Side-chain chemistry in a nanobody against an ArnR1-like domain

The chemical problem at this site was to cover greasy side chains while accommodating the acids and lysines beside them. The target was an ArnR1-like winged helix-turn-helix domain-containing protein from the PVC group, and the binder was a nanobody. All structures and outcomes were computed, and no affinity was measured.

Target sequence: MKKATTKDELFLIKLYELAVAKGGPEEEIDRYVIGRAIGQNNHGIDTIIKHLAQANFIKKCSDNCIYLTPHGIKLVEYLREERG

Starting nanobody: QVQLQESGGGLVQAGGSLRLSCAASGRTSSLKTVAWFRQTPGKEREFVAAIIFAIGLLLYADSVKGRLTISRGNAKNTVSLQMNVLKPDDTAVYYCAASTHPLDFDYEYWGQGTQVTVSS

Co-folded model of the target and the binder:
């Protein structure tokens, strides 16, 4: 196995997967759906989102929705290629 | 083991500039990301900027975009933070952090911090 994936990386990867399944990597996804898929409670998800938004990897939209920025997409695509 | 040392902090008037440096030593070839954080008393550490080496990505918090520039020094395993048009709100201890993962907000290695004080 490659080096262990961080919880921040897992979140972005899952967001990308769900967005692409919905119609493309920029699609809006409910943050707590992602959290349940990666085993994070609501408080853990709120912390991850705060950090990712501060670093401009994601943007928040209405209610609980989020979407990837171009920076977020670039990073996830790198991680997916690295992991094959 | 990686050690990080910040330098370049100090006192500057509002509107002025400072250049912070972070020198990494030890087993630095495994580092994937270097970031700057800052902290004021009574508040949480705040992300400022990062560089992700493998994809050449430079990231900035919205609060500093356009005023601060992160860059990589070619030699000596150094990352710099150029800080322009400084405001009193930029007063904080600035920390260099590094990780062996492209994205890791817990960051594995931290420097001691350097004080930046912007007088009004």
């Amino acid at each position: 196995m490659k080096k262990a994936t961080t919880k921040d990386e897992l979140f972005l990867i899952k967001l990308y997967e769900l967005a692409v399944a919905k119609g493309g990597p920029e699609e809006e996804i409910d943050r707590y759906v992602i959290g349940r898929a990666i085993g994070q409670n609501n408080h853990g998800i709120d912390t991850i989102i705060k950090h990712l938004a501060q670093a401009n990897f994601i943007k928040k939209c209405s209610d609980n929705c989020i979407y990837l920025t171009p920076h977020g997409i670039k990073l996830v695509e790198y991680l997916r290629e690295e992991r094959g | 083991q990686v050690q990080l040392q910040e330098s370049g902090g100090g006192l500057v008037q509002a509107g002025g500039s400072l250049r912070l440096s972070c020198a990494a030593s030890g087993r630095t070839s495994s580092l994937k990301t270097v970031a700057w954080f800052r902290q004021t008393p009574g508040k949480e550490r705040e992300f400022v900027a990062a560089i992700i080496f493998a994809i050449g990505l430079l990231l900035y918090a919205d609060s500093v975009k356009g005023r601060l520039t992160i860059s990589r020094g070619n030699a000596k395993n150094t990352v710099s933070l150029q800080m322009n048009v400084l405001k009193p709100d930029d007063t904080a201890v600035y920390y260099c952090a590094a990780s062996t993962h492209p994205l890791d907000f817990d960051y594995e290695y931290w420097g001691q911090g350097t004080q930046v004080t912007v007088s009004s």

Numbering runs sequentially along each chain rather than following an antibody scheme. Each variant carried one binder edit and was compared with the template, the best design up to that point.

1. Phe105→His, in CDR3, gave a predicted loss of binding. The phenyl ring had rested against target Asp8, His51 and Ala55, while its backbone hydrogen-bonded to Asp8. With histidine, no reliable binding mode emerged. A smaller, more polar ring may have suited this patch poorly.

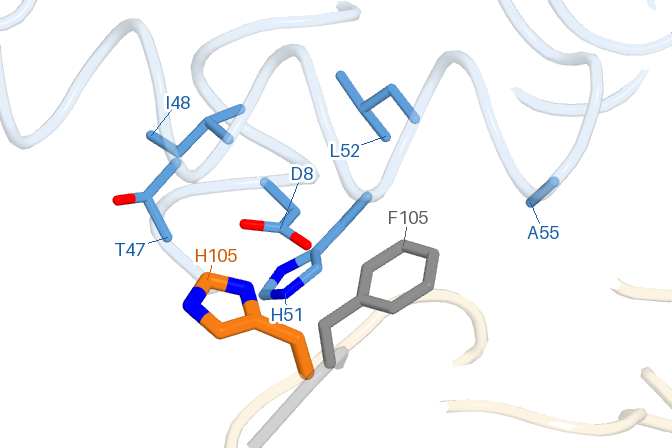
Phe105→His near target Asp8, His51 and Ala55, with the old side chain gray, the new one orange and target residues blue. Each close-up shows one of several predicted models, with close polar atoms joined by dashes; the text goes by what most predictions agree on, which may be fewer bonds.

2. With Leu57→Met, in CDR2, binding would probably be improved. Leucine had touched only target His71, whereas methionine also reached Phe57, Lys74 and Leu75, although binder Ile55 lost contact with Lys74. The longer, flexible chain seemed to cover more nonpolar surface. This variant became the template.

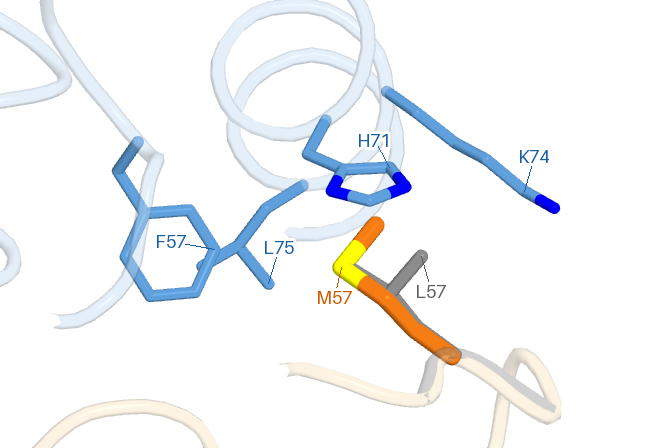
Leu57→Met near target Phe57, His71, Lys74 and Leu75.

3. After Asp104→Gly, in CDR3, predicted affinity fell sharply. Aspartate had lain against target Thr6, close to the like charge of Asp8. Glycine removed that charge, but the complex could no longer be modelled with confidence. Losing the side chain may have cost both packing and loop rigidity.

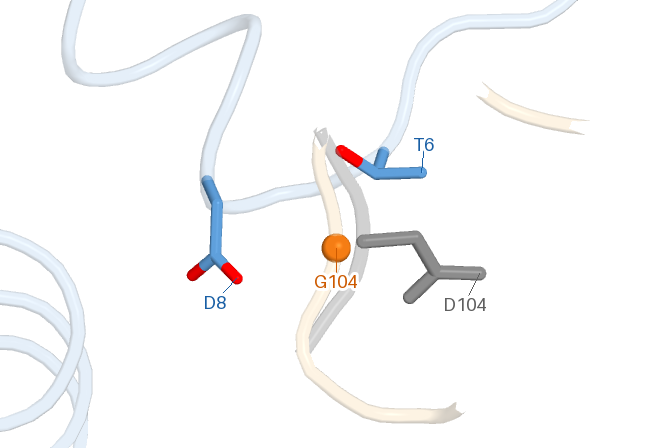
Asp104→Gly near target Thr6 and Asp8.

4. Under Leu59→Ile, in CDR2, the modelled interaction was disfavoured. Leucine had contacted target Phe57 and His71, while isoleucine kept Phe57 and exchanged His71 for Ala55. Binder Lys32 also formed a salt bridge with target Glu82. These shifts offered no clear reason for the decline.

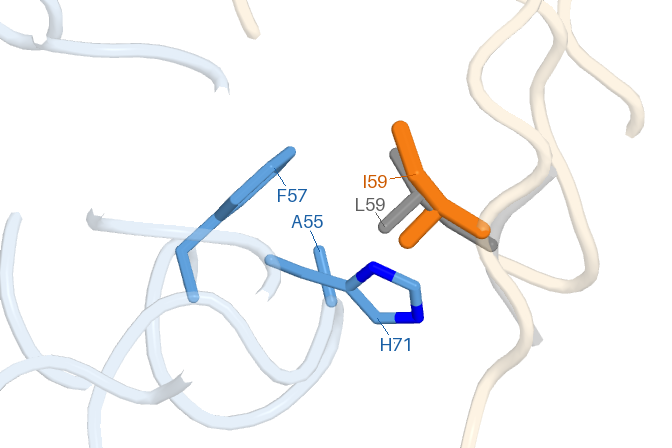
Leu59→Ile near target Ala55, Phe57 and His71.

5. Leu103→Ile, in CDR3, was predicted to be strongly unfavourable. Leucine had nestled among target Asp8, Glu9, Leu52, Phe57 and Leu75, with backbone hydrogen bonds to Thr6 and Glu9. Isoleucine kept those bonds and gained Leu12, but lost Leu52 and Phe57; the Lys32 bridge appeared here too. Since the two residues are isomers, the pocket seemed to select for shape.

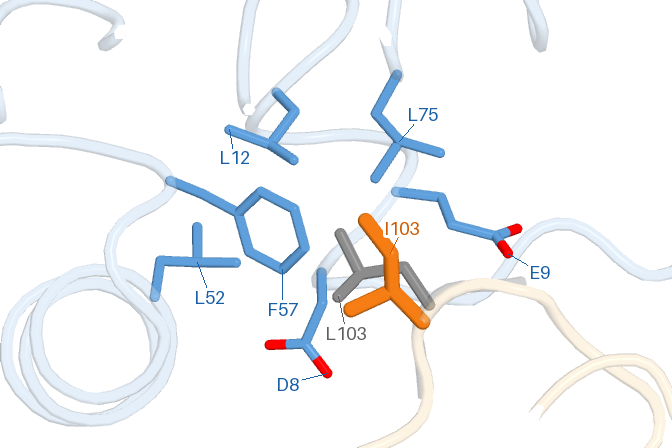
Leu103→Ile among target Leu12, Leu52, Phe57 and Leu75.

6. The binder carrying Tyr107→Met, in CDR3, outperformed the template in predicted binding. Neither residue made a lasting target contact. Binder Lys32 bridged to target Glu82, but it had also done so in two poorer variants, so the contacts left the gain unexplained. The edit joined Met57 in the template.

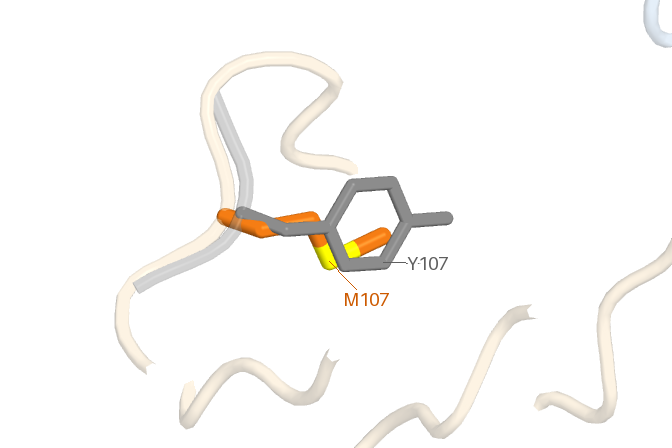
Tyr107→Met, with no target residue near enough to draw.

7. Ala54→Gly, in CDR2, led to weaker computed binding. Alanine's methyl group had leaned on target Tyr78, which glycine only grazed. Elsewhere, binder Pro102 picked up Tyr78 and binder Leu103 lost target Leu52. Even one methyl group apparently helped to cover the aromatic ring.

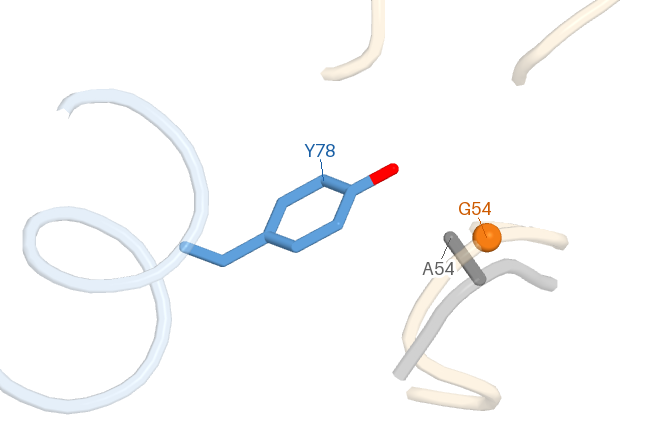
Ala54→Gly beside target Tyr78.

8. With Ser30→Gly, in CDR1, binding would probably be about the same. Neither residue engaged the target consistently, so removing the hydroxyl cost no interface contact. The template retained serine.

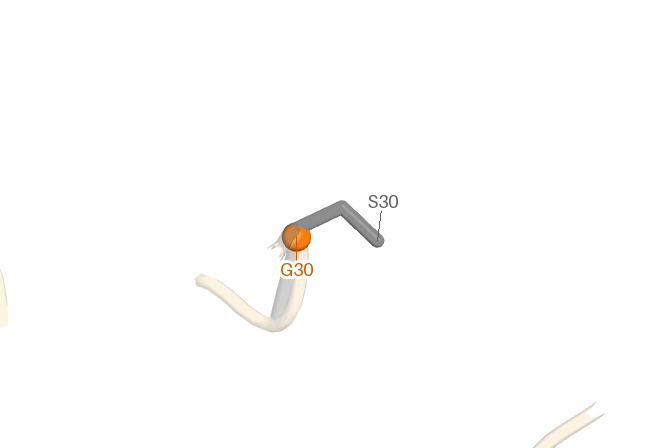
Ser30→Gly, with no target residue near enough to draw.

9. After Ile52→Tyr, in CDR2, predicted affinity was much worse. Isoleucine had contacted target Leu75, but tyrosine met Phe57 instead. Binder Phe105 took over target Leu52 from binder Leu103, Pro102 reached target Tyr78, and the Ile55 backbone bonded to target Lys74. The bulky ring probably disturbed the surrounding fit more than these additions could repay.

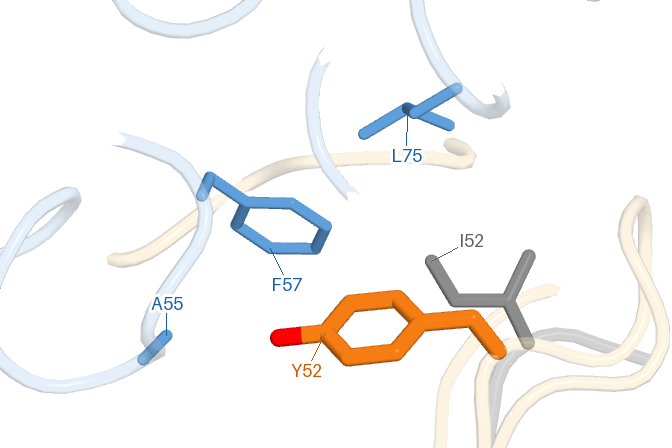
Ile52→Tyr near target Ala55, Phe57 and Leu75.

10. Under Leu103→Thr, the modelled interaction was heavily disfavoured. No dependable arrangement replaced leucine's fit against target Leu52, Phe57 and Leu75. Threonine branches at the β-carbon, as isoleucine does, and is also shorter and polar, so it probably matched neither the pocket's shape nor its greasy lining.

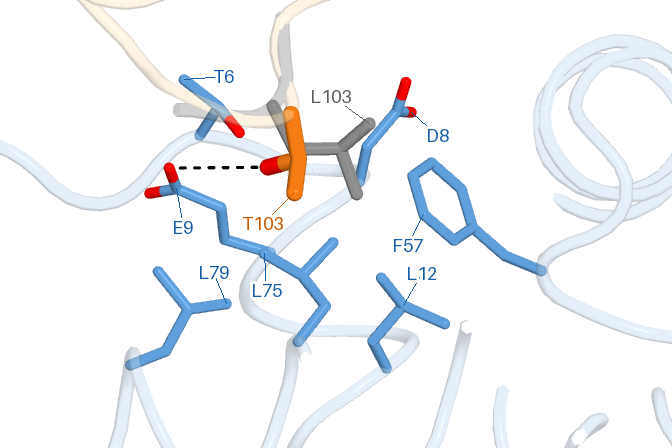
Leu103→Thr near target Glu9, Phe57 and Leu75.

11. Ser30→Ile was roughly neutral for predicted binding and was not kept. Like serine and glycine, the larger hydrophobic residue found no steady partner on the target, suggesting a tolerant position outside the interface.

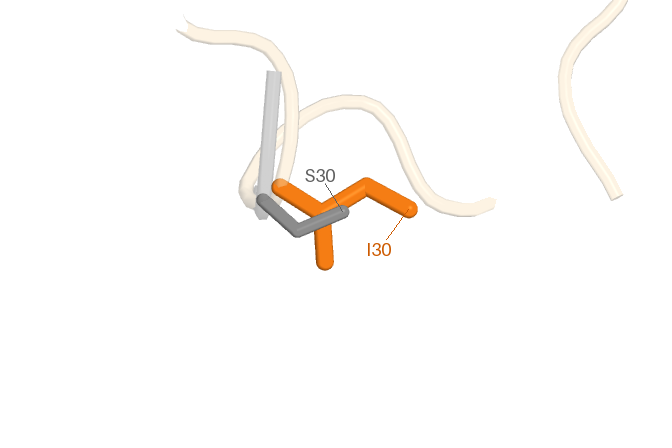
Ser30→Ile, with no target residue near enough to draw.

12. The binder carrying Phe105→Gln fell far below the template in predicted binding. Glutamine added hydrogen bonds to target Asp8 and His51 but lost Ala55. Binder Tyr60 and Asp62 also lost their hydrogen bonds to target Asn56, while the Ile55 backbone gained one to target Lys74. Together with histidine, this suggested that polar groups could not replace the phenyl ring's packing.

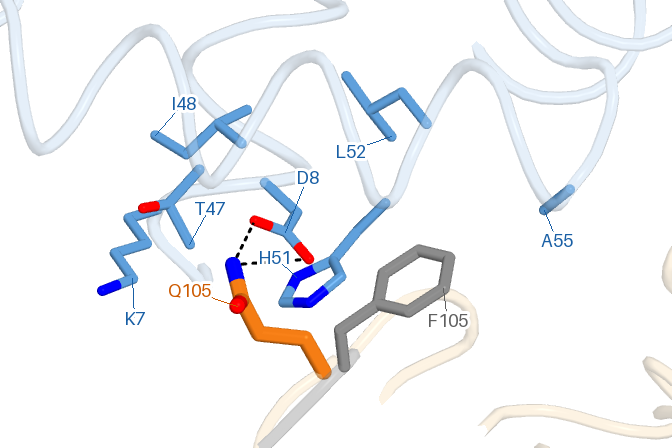
Phe105→Gln near target Asp8, His51 and Ala55.

13. Asp104→Thr produced a large predicted loss of binding. Threonine still touched target Thr6 and removed the like charge near Asp8, and binder Met57 made contact with target Leu75. The contacts did not explain the loss, though β-branching may have strained the loop. As with glycine, removing the charge was not enough.

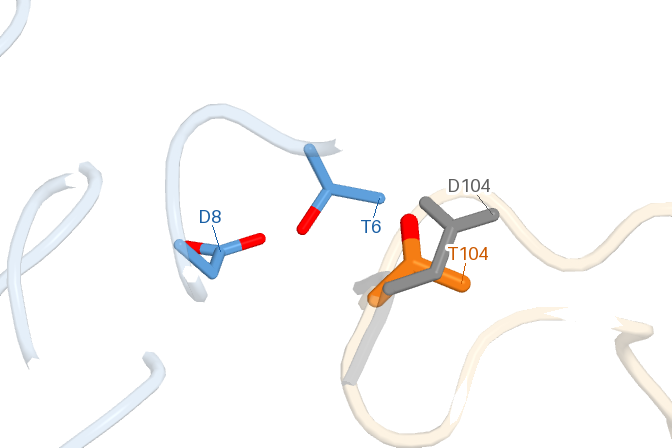
Asp104→Thr near target Thr6 and Asp8.

14. With Ile55→Leu, in CDR2, binding would probably be little changed. Both isomers lay against target Leu75 and Tyr78, so this patch seemed indifferent to where the chain branched, unlike the pocket around binder Leu103. Isoleucine stayed.

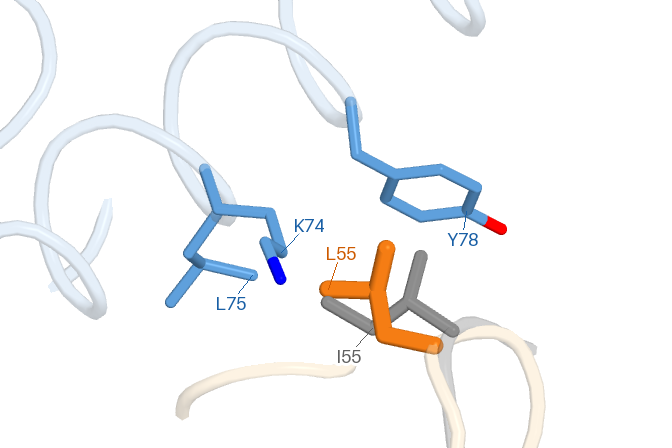
Ile55→Leu near target Lys74, Leu75 and Tyr78.

15. After Leu59→Val, predicted affinity was roughly maintained. Valine kept target Phe57 and traded His71 for Ala55. Binder Pro102 gained target Tyr78, and the Tyr60 backbone lost its bond to target Asn56. Isoleucine had made the same trade and fared worse, so losing His71 alone could not account for that result. Leucine stayed.

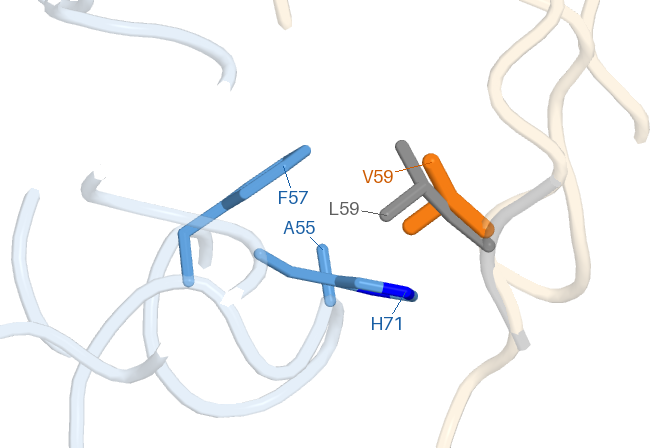
Leu59→Val near target Ala55, Phe57 and His71.

16. Under Asp104→Asn, the modelled interaction was favoured. Asparagine preserved the contact with target Thr6 without placing a negative charge beside Asp8. Unlike glycine and threonine, it closely resembles aspartate in shape, so it probably relieved repulsion while preserving the loop's geometry. This variant became the template.

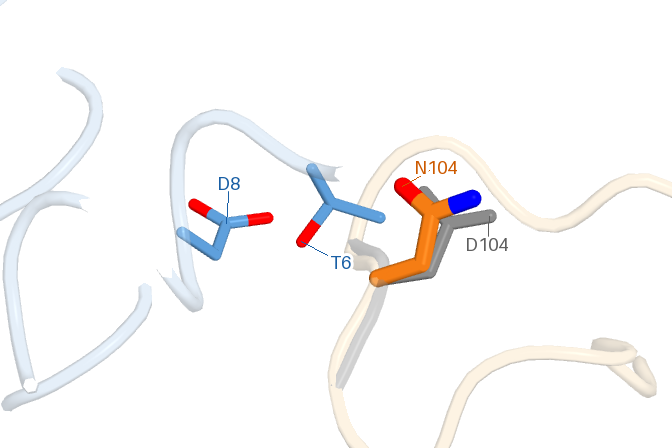
Asp104→Asn near target Thr6 and Asp8.

17. Pro102→Asn, in CDR3, was about neutral for predicted binding. Asparagine kept proline's contact with target Leu79 and hydrogen-bonded to Glu82 and, through its backbone, Glu9. Binder Thr100 also bonded to target Lys3. The new bonds may only have offset the loss of proline's rigidity and the cost of shedding water. Proline stayed.

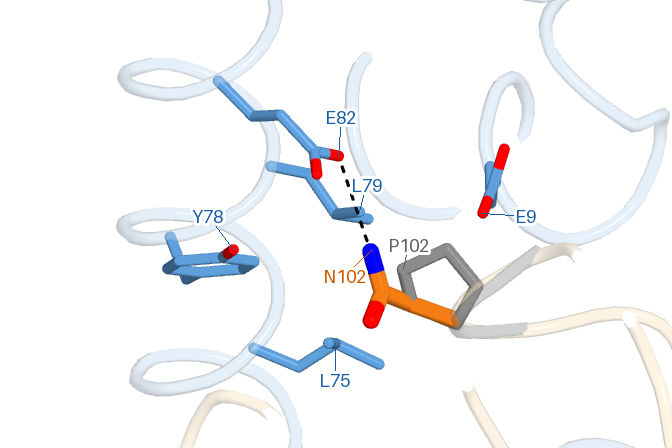
Pro102→Asn near target Glu9, Leu79 and Glu82.

The best design carried Leu57→Met + Asp104→Asn + Tyr107→Met. Its interface was modelled with confidence, and its predicted binding was far better than that of the starting nanobody.

Final nanobody: QVQLQESGGGLVQAGGSLRLSCAASGRTSSLKTVAWFRQTPGKEREFVAAIIFAIGMLLYADSVKGRLTISRGNAKNTVSLQMNVLKPDDTAVYYCAASTHPLNFDMEYWGQGTQVTVSS

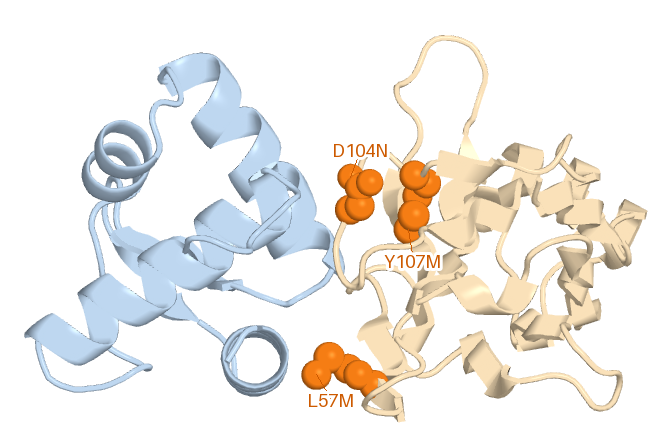
The final complex, with the target pale blue, the binder pale orange and the side chains that differ from the start as orange spheres.

The predictions favoured a closely fitted hydrophobic centre. In CDR3, this meant leucine at 103 against target Leu52, Phe57 and Leu75, phenylalanine at 105 against His51 and Ala55, and neutral asparagine at 104 near Asp8. In CDR2, they favoured methionine at 57 across target Phe57, His71 and Lys74, isoleucine at 52, alanine at 54, isoleucine or leucine at 55, and leucine or valine at 59. Methionine at 107 helped for reasons that remained unclear. Framework contacts, including binder Glu44 with target Lys50 and binder Phe47 with target Gln54 and Ala55, completed the interface but were not tested.

The predictions argued against β-branched residues at 103 and 104, glycine at 54 and 104, polar replacements at 105, tyrosine at 52 and isoleucine at 59. Extra hydrogen bonds did not by themselves improve predicted binding, and removing a repulsive charge helped only when the side chain kept its shape.